# A minibinder interface with a DUF4440 domain-containing protein

The target was a DUF4440 domain-containing protein from Pseudomonadota.

Target sequence: MQRTKSNSAEETSRNDSIMSFEKMGDQQLWDIANPIMDNLMDASTQLDHAKHVRDFTERMKVIVTPEYFQRICQQYQAEKGYFSTRMPVAVFRRPDSVAIVWKQSFTKAPGEFVAEMVLVHKNGKYWVDHVMVF

Starting binder: REFVYIVEDPSKFRERIKELVREGKSDREIARIVLRELYGGYDEDEVPEIYKYLLYFLIKFLRKQ

A model of the two together, with the target as the first chain:
């Protein structure tokens, strides 16, 4: 059996206009954003830099170096513990970008924190151009 | 011309905004201060619109807490 999943460099999601963020409903955006956030948060918990920046734009990869990542993870884990419940709050759309906001809880800190992310659509793929929990 | 976004300590972001709210500053004043102090010294017109929308939402959100 050959691997016939199309070798679709040409079929790439280069059709950028097909799924403009403005045409997506909120649930579609959550369905795209949540797995991306799940991945990078799990990577943060595991101190796995390569996994953490997997979906980052090149700009973000330059910003989030292994050393910066290590420092930020050590700080929040010492101060707040680990991520727990994440609840959706808001989505803001532009034609080729979206900002997403959640409330975030932690295991060792009382109260609600803010998780935010900006996704951009480039070359038929969704990239993380910003992410922060505060 | 790239928008470079580095926050040395994310916990300071929340605290700084709440401090500026307590000082009676408007949302616009807070946004300008945050862009200068926490986002690397940008003016509002240098920032992509999606980041401005996000920043103003967060200022309003934190003001109400």
């Amino acid at each position: 059996m050959q691997r016939t999943k199309s070798n679709s460099a040409e079929e790439t999601s280069r059709n950028d206009s097909i799924m403009s963020f403005e045409k997506m409903g909120d649930q579609q955006l959550w369905d795209i954003a949540n797995p991306i956030m799940d991945n990078l948060m799990d990577a943060s918990t595991q101190l796995d830099h390569a996994k953490h920046v997997r979906d980052f734009t090149e700009r973000m990869k330059v910003i989030v170096t292994p050393e910066y990542f290590q420092r930020i993870c050590q700080q929040y884990q010492a101060e707040k513990g680990y991520f727990s419940t994440r609840m959706p709050v808001a989505v803001f759309r532009r034609p080729d970008s979206v900002a997403i906001v959640w409330k975030q809880s932690f295991t060792k800190a009382p109260g609600e924190f803010v998780a935010e992310m900006v996704l951009v659509h480039k070359n038929g793929k969704y990239w993380v151009d910003h992410v922060m929990v505060f | 011309r790239e928008f470079v976004y580095i926050v040395e300590d994310p916990s300071k972001f929340r605290e700084r905004i709440k401090e500026l709210v307590r000082e009676g500053k408007s949302d616009r004043e807070i946004a300008r201060i945050v862009l200068r102090e926490l986002y690397g010294g940008y003016d509002e017109d240098e920032v992509p619109e999606i980041y401005k929308y996000l920043l103003y939402f967060l200022i309003k959100f934190l003001r109400k807490q």

None of these binders was made or assayed, and every structure and binding effect is a computed prediction.

## Binder helix 3 and the N-terminal loop

Trial 1 made F57L in helix 3 of the starting design, where Phe57 lay against the target's strand residues Val89, Ala90, Phe92 and Val101. The mutant scored far below the start, which remained the current lead. It could not be placed reliably on the target. Leucine is hydrophobic too, but probably could not cover this patch as a broad, flat ring did.

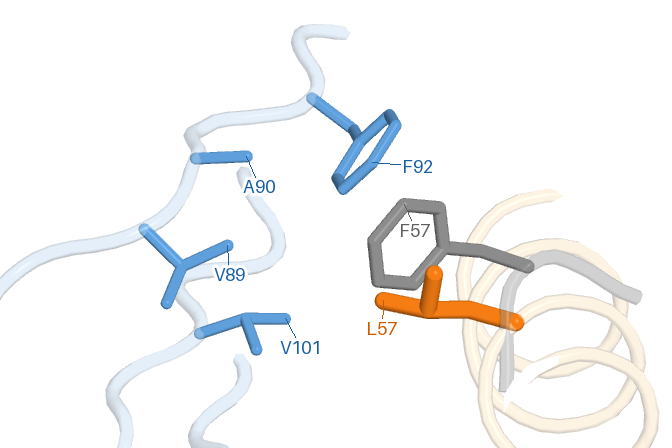
F57L beside target Val89, Ala90, Phe92 and Val101, with the old side chain in gray, the new one in orange and target residues in blue. Each close-up shows one of several predicted models, with close polar atoms joined by dashes; some don't hold up in repeat predictions, and the text doesn't count them.

Trial 2 combined Y51F and F57H in helix 3. Besides replacing the same phenylalanine, it altered binder Tyr51, which hydrogen-bonded to target Arg59 and Asp129 and rested on Val118 and His130. The pair was predicted to weaken binding greatly and was dropped. No dependable binding mode emerged. Either the missing hydroxyl or a polar imidazole on a hydrophobic patch could have been responsible.

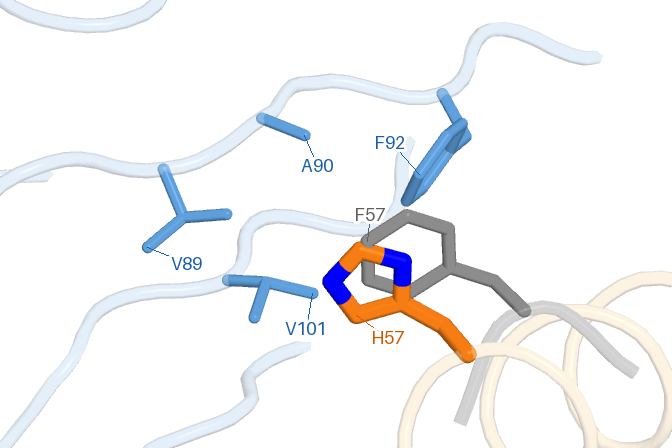
F57H with target Val89, Ala90, Phe92 and Val101.

Trial 3 introduced Y5F in the binder's N-terminal loop, where Tyr5 leaned on target His130 and hydrogen-bonded to it. The design scored about level with the current lead, which was kept. Phe5 held no consistent target contact, and the backbone hydrogen bond from binder Glu8 to target Arg71 disappeared. The tyrosine's contacts apparently brought little net benefit.

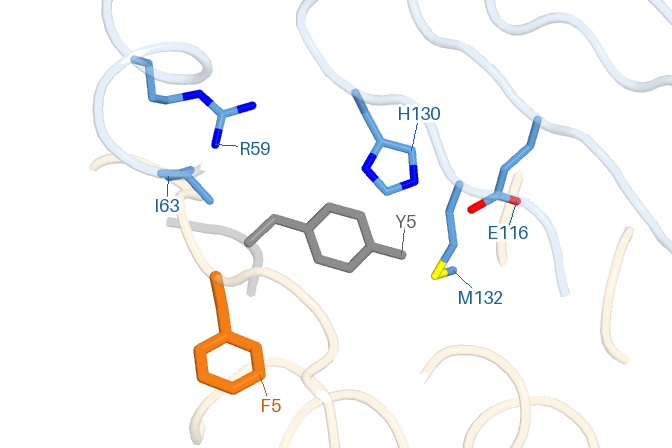
Y5F among target Arg59, Ile63, Glu116, His130 and Met132.

## The target's strand surface

Trial 4 made R14Y in helix 1. Binder Arg14 hydrogen-bonded to the backbone of target Glu112 and Phe134, and also lay against Phe134. The modelled interface deteriorated severely, so the mutation was discarded. The binder's placement was too uncertain to read new contacts. A rigid tyrosine probably could not reproduce the way arginine's flexible chain and guanidinium group reached those backbone oxygens.

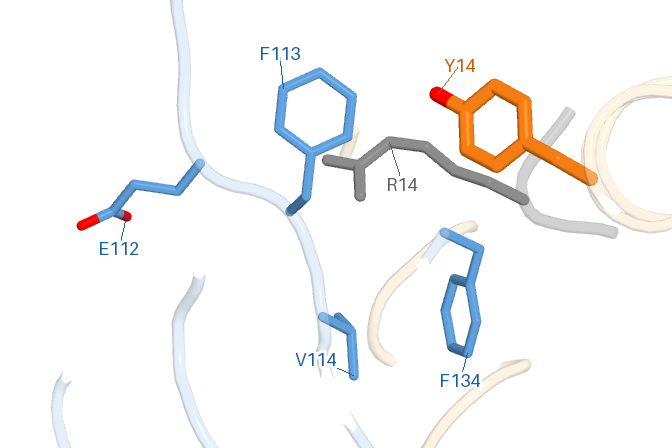
R14Y near target Glu112, Phe113, Val114 and Phe134.

Trial 5, F57I, returned to the binder ring covering target Val89, Ala90, Phe92 and Val101. It scored far below the current lead. Ile57 reached only Phe92. Binder Ile50 also lost target Phe92 and Ser97, although binder Leu58 gained target Val114. Together with the leucine result, this suggested that position 57 needed phenylalanine's reach and shape as well as its hydrophobicity.

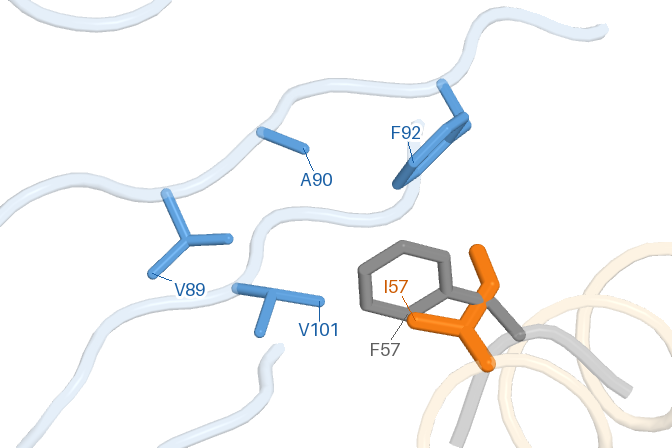
F57I facing target Val89, Ala90, Phe92 and Val101.

Trial 6 paired I6M in the loop with I50S in helix 3. Binder Ile6 touched target Ile63, while binder Ile50 nestled among target Phe92, Arg94, Ser97, Val98, Ala99 and Val118. The combination was expected to hurt binding badly and was not kept. It gave no trustworthy complex. A small, polar serine may have left the site underfilled, though the methionine's share was unknown.

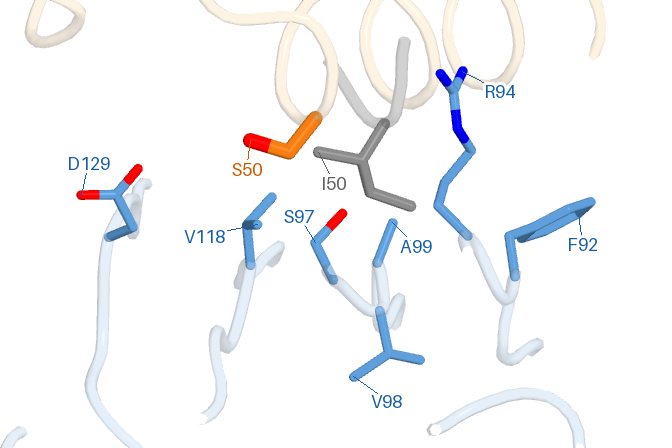
I50S among target Phe92, Arg94, Ser97, Val98, Ala99 and Val118.

Trial 7 placed L58W in helix 3, where Leu58 contacted target Phe134. It was predicted to weaken binding substantially, leaving the current lead in place. Trp58 kept Phe134, reached target Val114 and hydrogen-bonded to target Glu116. Elsewhere, binder Arg14 lost its bond to the target's Glu112 backbone, and binder Ile50 and Phe61 lost target Ser97 and Lys103, respectively. The bulky indole may have won its local contacts by shifting the rest of the binder.

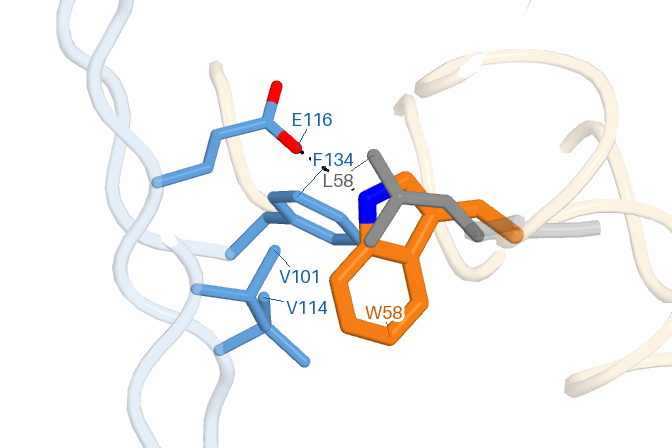
L58W with target Val101, Val114, Glu116 and Phe134.

Trial 8 made I6S and I50Y, replacing the loop isoleucine on target Ile63 and the helix 3 isoleucine seated by target Phe92, Ala99 and their neighbours. The design scored far below the current lead, and its bound position was unresolved. Tyrosine may have been too large where serine had been too small, but both trials also changed position 6, so neither isolated position 50.

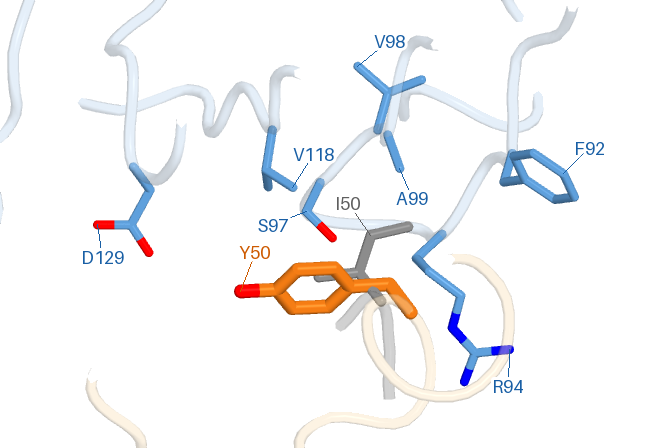
I50Y among target Phe92, Arg94, Ser97, Val98, Ala99 and Val118.

## Around target Arg94, Arg71 and Arg59

Trial 9 introduced E49Q in helix 3, where Glu49 formed a salt bridge with target Arg94. Predicted binding was essentially unchanged, and the current lead stayed. Neutral Gln49 still lay against Arg94, and binder Tyr53 picked up target Phe92. The salt bridge seemed dispensable, perhaps because water competed for the charges or the new packing compensated.

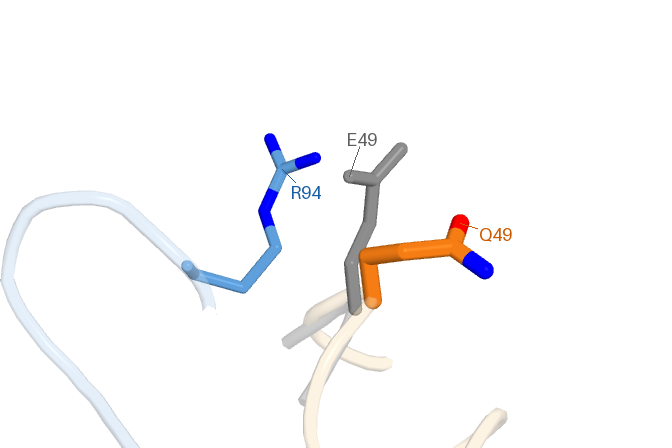
E49Q next to target Arg94.

Trial 10 changed adjacent loop residues with E8I and D9Y. The backbone of binder Glu8 hydrogen-bonded to target Arg71, while binder Asp9 only grazed target Gln75. The modelled interface deteriorated, and both mutations were set aside. Ile8 met target Tyr68 and Ile72, Tyr9 found no lasting partner, and binder Val7 lost target Met132. Added hydrophobic contact apparently did not make up for removing acidic residues near an arginine or for disturbing the loop.

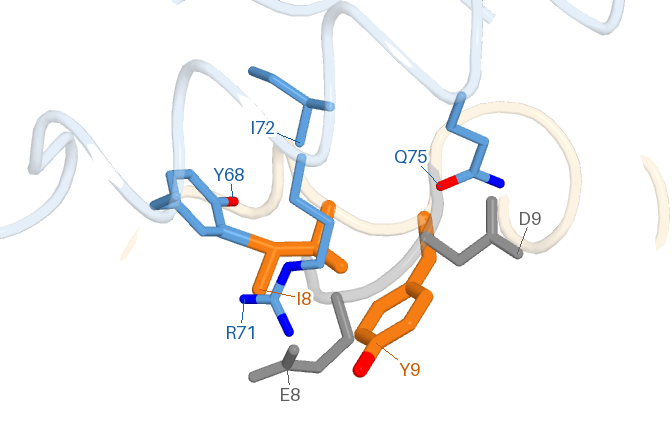
E8I and D9Y beside target Tyr68, Arg71, Ile72 and Gln75.

Trial 11 combined E2F and Y51F. Binder Glu2, in the loop, brushed target Arg59, and binder Tyr51 hydrogen-bonded to that arginine and to the side chain and backbone of target Asp129. The pair scored below the current lead. Phe2 still only skimmed Arg59, while Phe51 stayed on target Val118 and His130 without the hydrogen bonds. Binder Phe3 and Glu8 lost their backbone bonds to target Arg59 and Arg71, and binder Pro10 left target Met132. Loss of the hydroxyl was a plausible cause, consistent with trial 2 but not isolated.

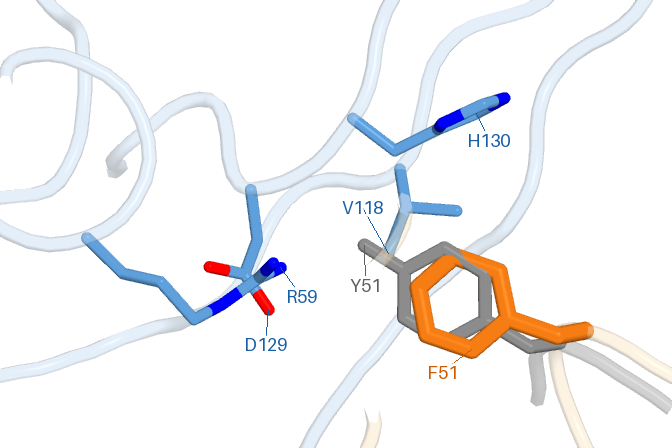
Y51F with target Arg59, Val118, Asp129 and His130.

Trial 12, E49R, reversed the charge of the binder glutamate paired with target Arg94. It was expected neither to help nor to hurt appreciably and was not adopted. Arg49 sat close to the like charge of Arg94, and binder Arg14 lost its bonds to the backbone of target Glu112 and Phe134. Position 49 again looked tolerant. The result also suggested that lost hydrogen bonds alone did not explain R14Y, where fitting the ring may have been the larger problem.

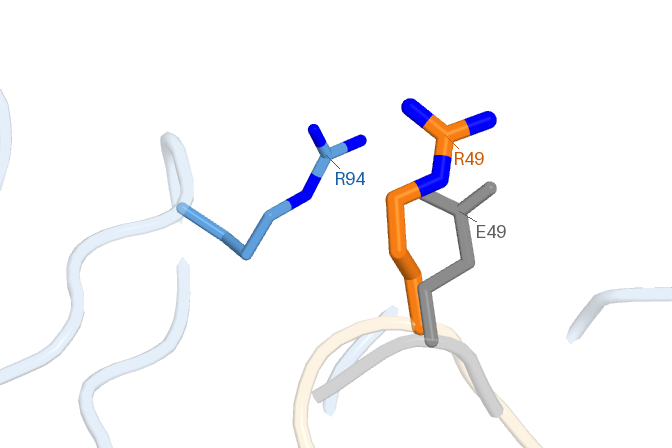
E49R next to target Arg94.

## The binder's N-terminal loop and flanking helices

Trial 13 made V4Y in the loop, where Val4 rested on target Ile63. The modelled interface was about as good as before, so the starting design remained the current lead. Tyr4 gave up Ile63 and made only glancing contact with target Arg59, implying that the valine's packing contributed little.

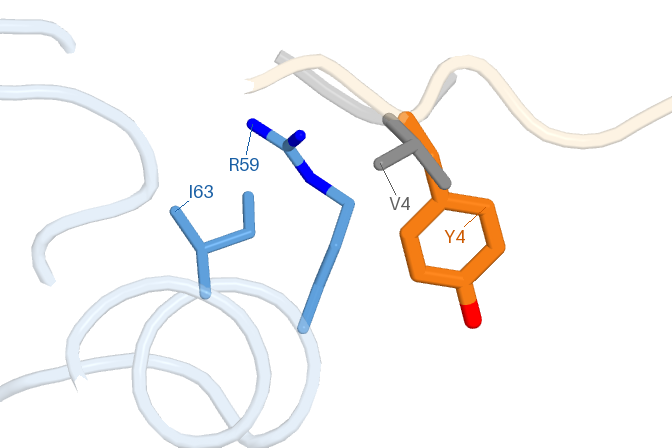
V4Y near target Arg59 and Ile63.

Trial 14 introduced Y5P, replacing the loop tyrosine that packed against and hydrogen-bonded to target His130. The mutation was predicted to strengthen binding, and this design became the current lead. Pro5 contacted target Arg59 and His130, and its backbone hydrogen-bonded to His130. Binder Glu2 gained a salt bridge with Arg59 and binder Ile6 reached target Tyr68, while binder Tyr51 lost its bond to Arg59. Since phenylalanine here had been neutral, the gain probably came from proline restricting the loop to a shape that suited the target.

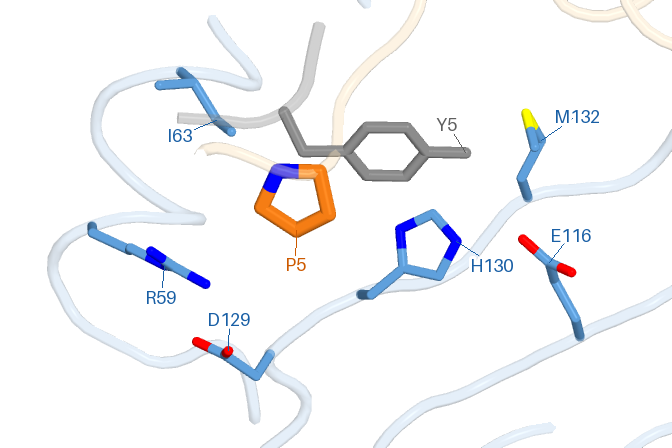
Y5P among target Arg59, Ile63, Glu116, Asp129, His130 and Met132.

Trial 15 added F13L in helix 1 and Y53D in helix 3 to the Y5P design. Binder Phe13 had covered target Met132 and Phe134, and binder Tyr53 had lain along target Arg94. The result scored far above the current lead and replaced it. Leu13 touched only Phe134, while Asp53 formed a salt bridge with Arg94 and contacted target Phe92.

Binder Ile6 gained target Met60 and Met132, and binder Asp9 hydrogen-bonded to target Gln75. In exchange, binder Pro5 lost its backbone bond to target His130, and binder Val7 and Arg14 lost packing against target Met132 and Phe134, respectively. The aspartate may have complemented Arg94 better, and the smaller leucine may have let the loop settle, but neither could be credited alone.

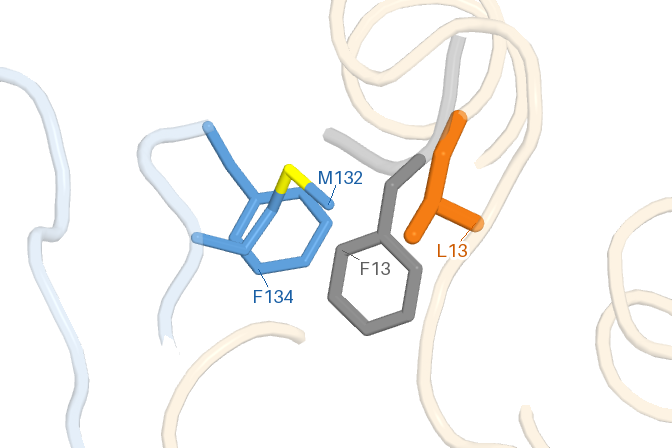
F13L beside target Met132 and Phe134.

Trial 16 made S11D in helix 1 of that design, where Ser11 hydrogen-bonded to target Glu79. It scored on a par with the current lead and was not carried forward. Asp11 instead hydrogen-bonded to target Gln75 and formed a salt bridge with target Lys80, probably an even exchange of polar partners.

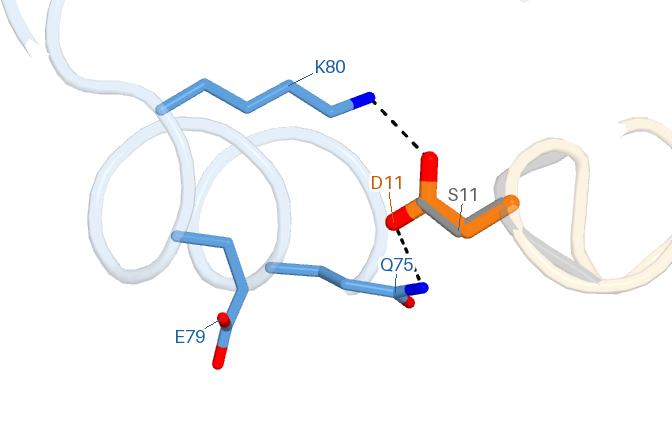
S11D with target Gln75, Glu79 and Lys80.

## The whole interface

The best design carried Y5P, F13L and Y53D. It scored far above the start, and its interface was predicted with confidence.

Final binder: REFVPIVEDPSKLRERIKELVREGKSDREIARIVLRELYGGYDEDEVPEIYKDLLYFLIKFLRKQ

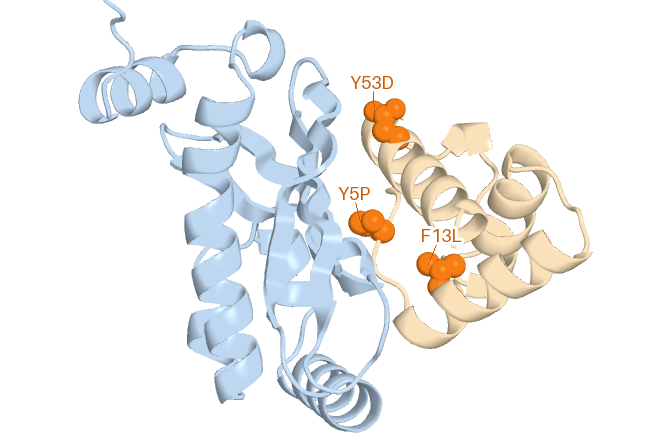
The final complex, with the target in pale blue, the binder in pale orange and the Y5P, F13L and Y53D side chains as orange spheres.

The predictions favored a binder that laid closely fitted hydrophobic side chains from helix 3 across the target's strands. The clearest preferences were phenylalanine at binder position 57, over target Ala90, Phe92 and Val101, and leucine rather than tryptophan at 58. Paired mutations also supported, less directly, isoleucine at 50 and a tyrosine at 51 able to hydrogen-bond to target Asp129. Binder Leu54 and Phe61 extended this face but were never varied.

Elsewhere on the binder, the predictions favored proline at 5, arginine over tyrosine at 14, and the combination of leucine at 13 with an aspartate at 53 facing target Arg94. The best loop kept Ile6 against target Met60, Ile63, Tyr68 and Met132, and acidic residues at 8 and 9 by target Arg71 and Gln75. Binder positions 4, 11 and 49 tolerated the substitutions tried without benefiting from them.

The changes to avoid, by these predictions, were aliphatic replacements at 57, large rings at 14 or 58, and probably a very different size at 50 or loss of the hydroxyl at 51. New contacts at a mutated residue were a poor guide on their own, because the modelled gains came with a better fit of other binder residues as well.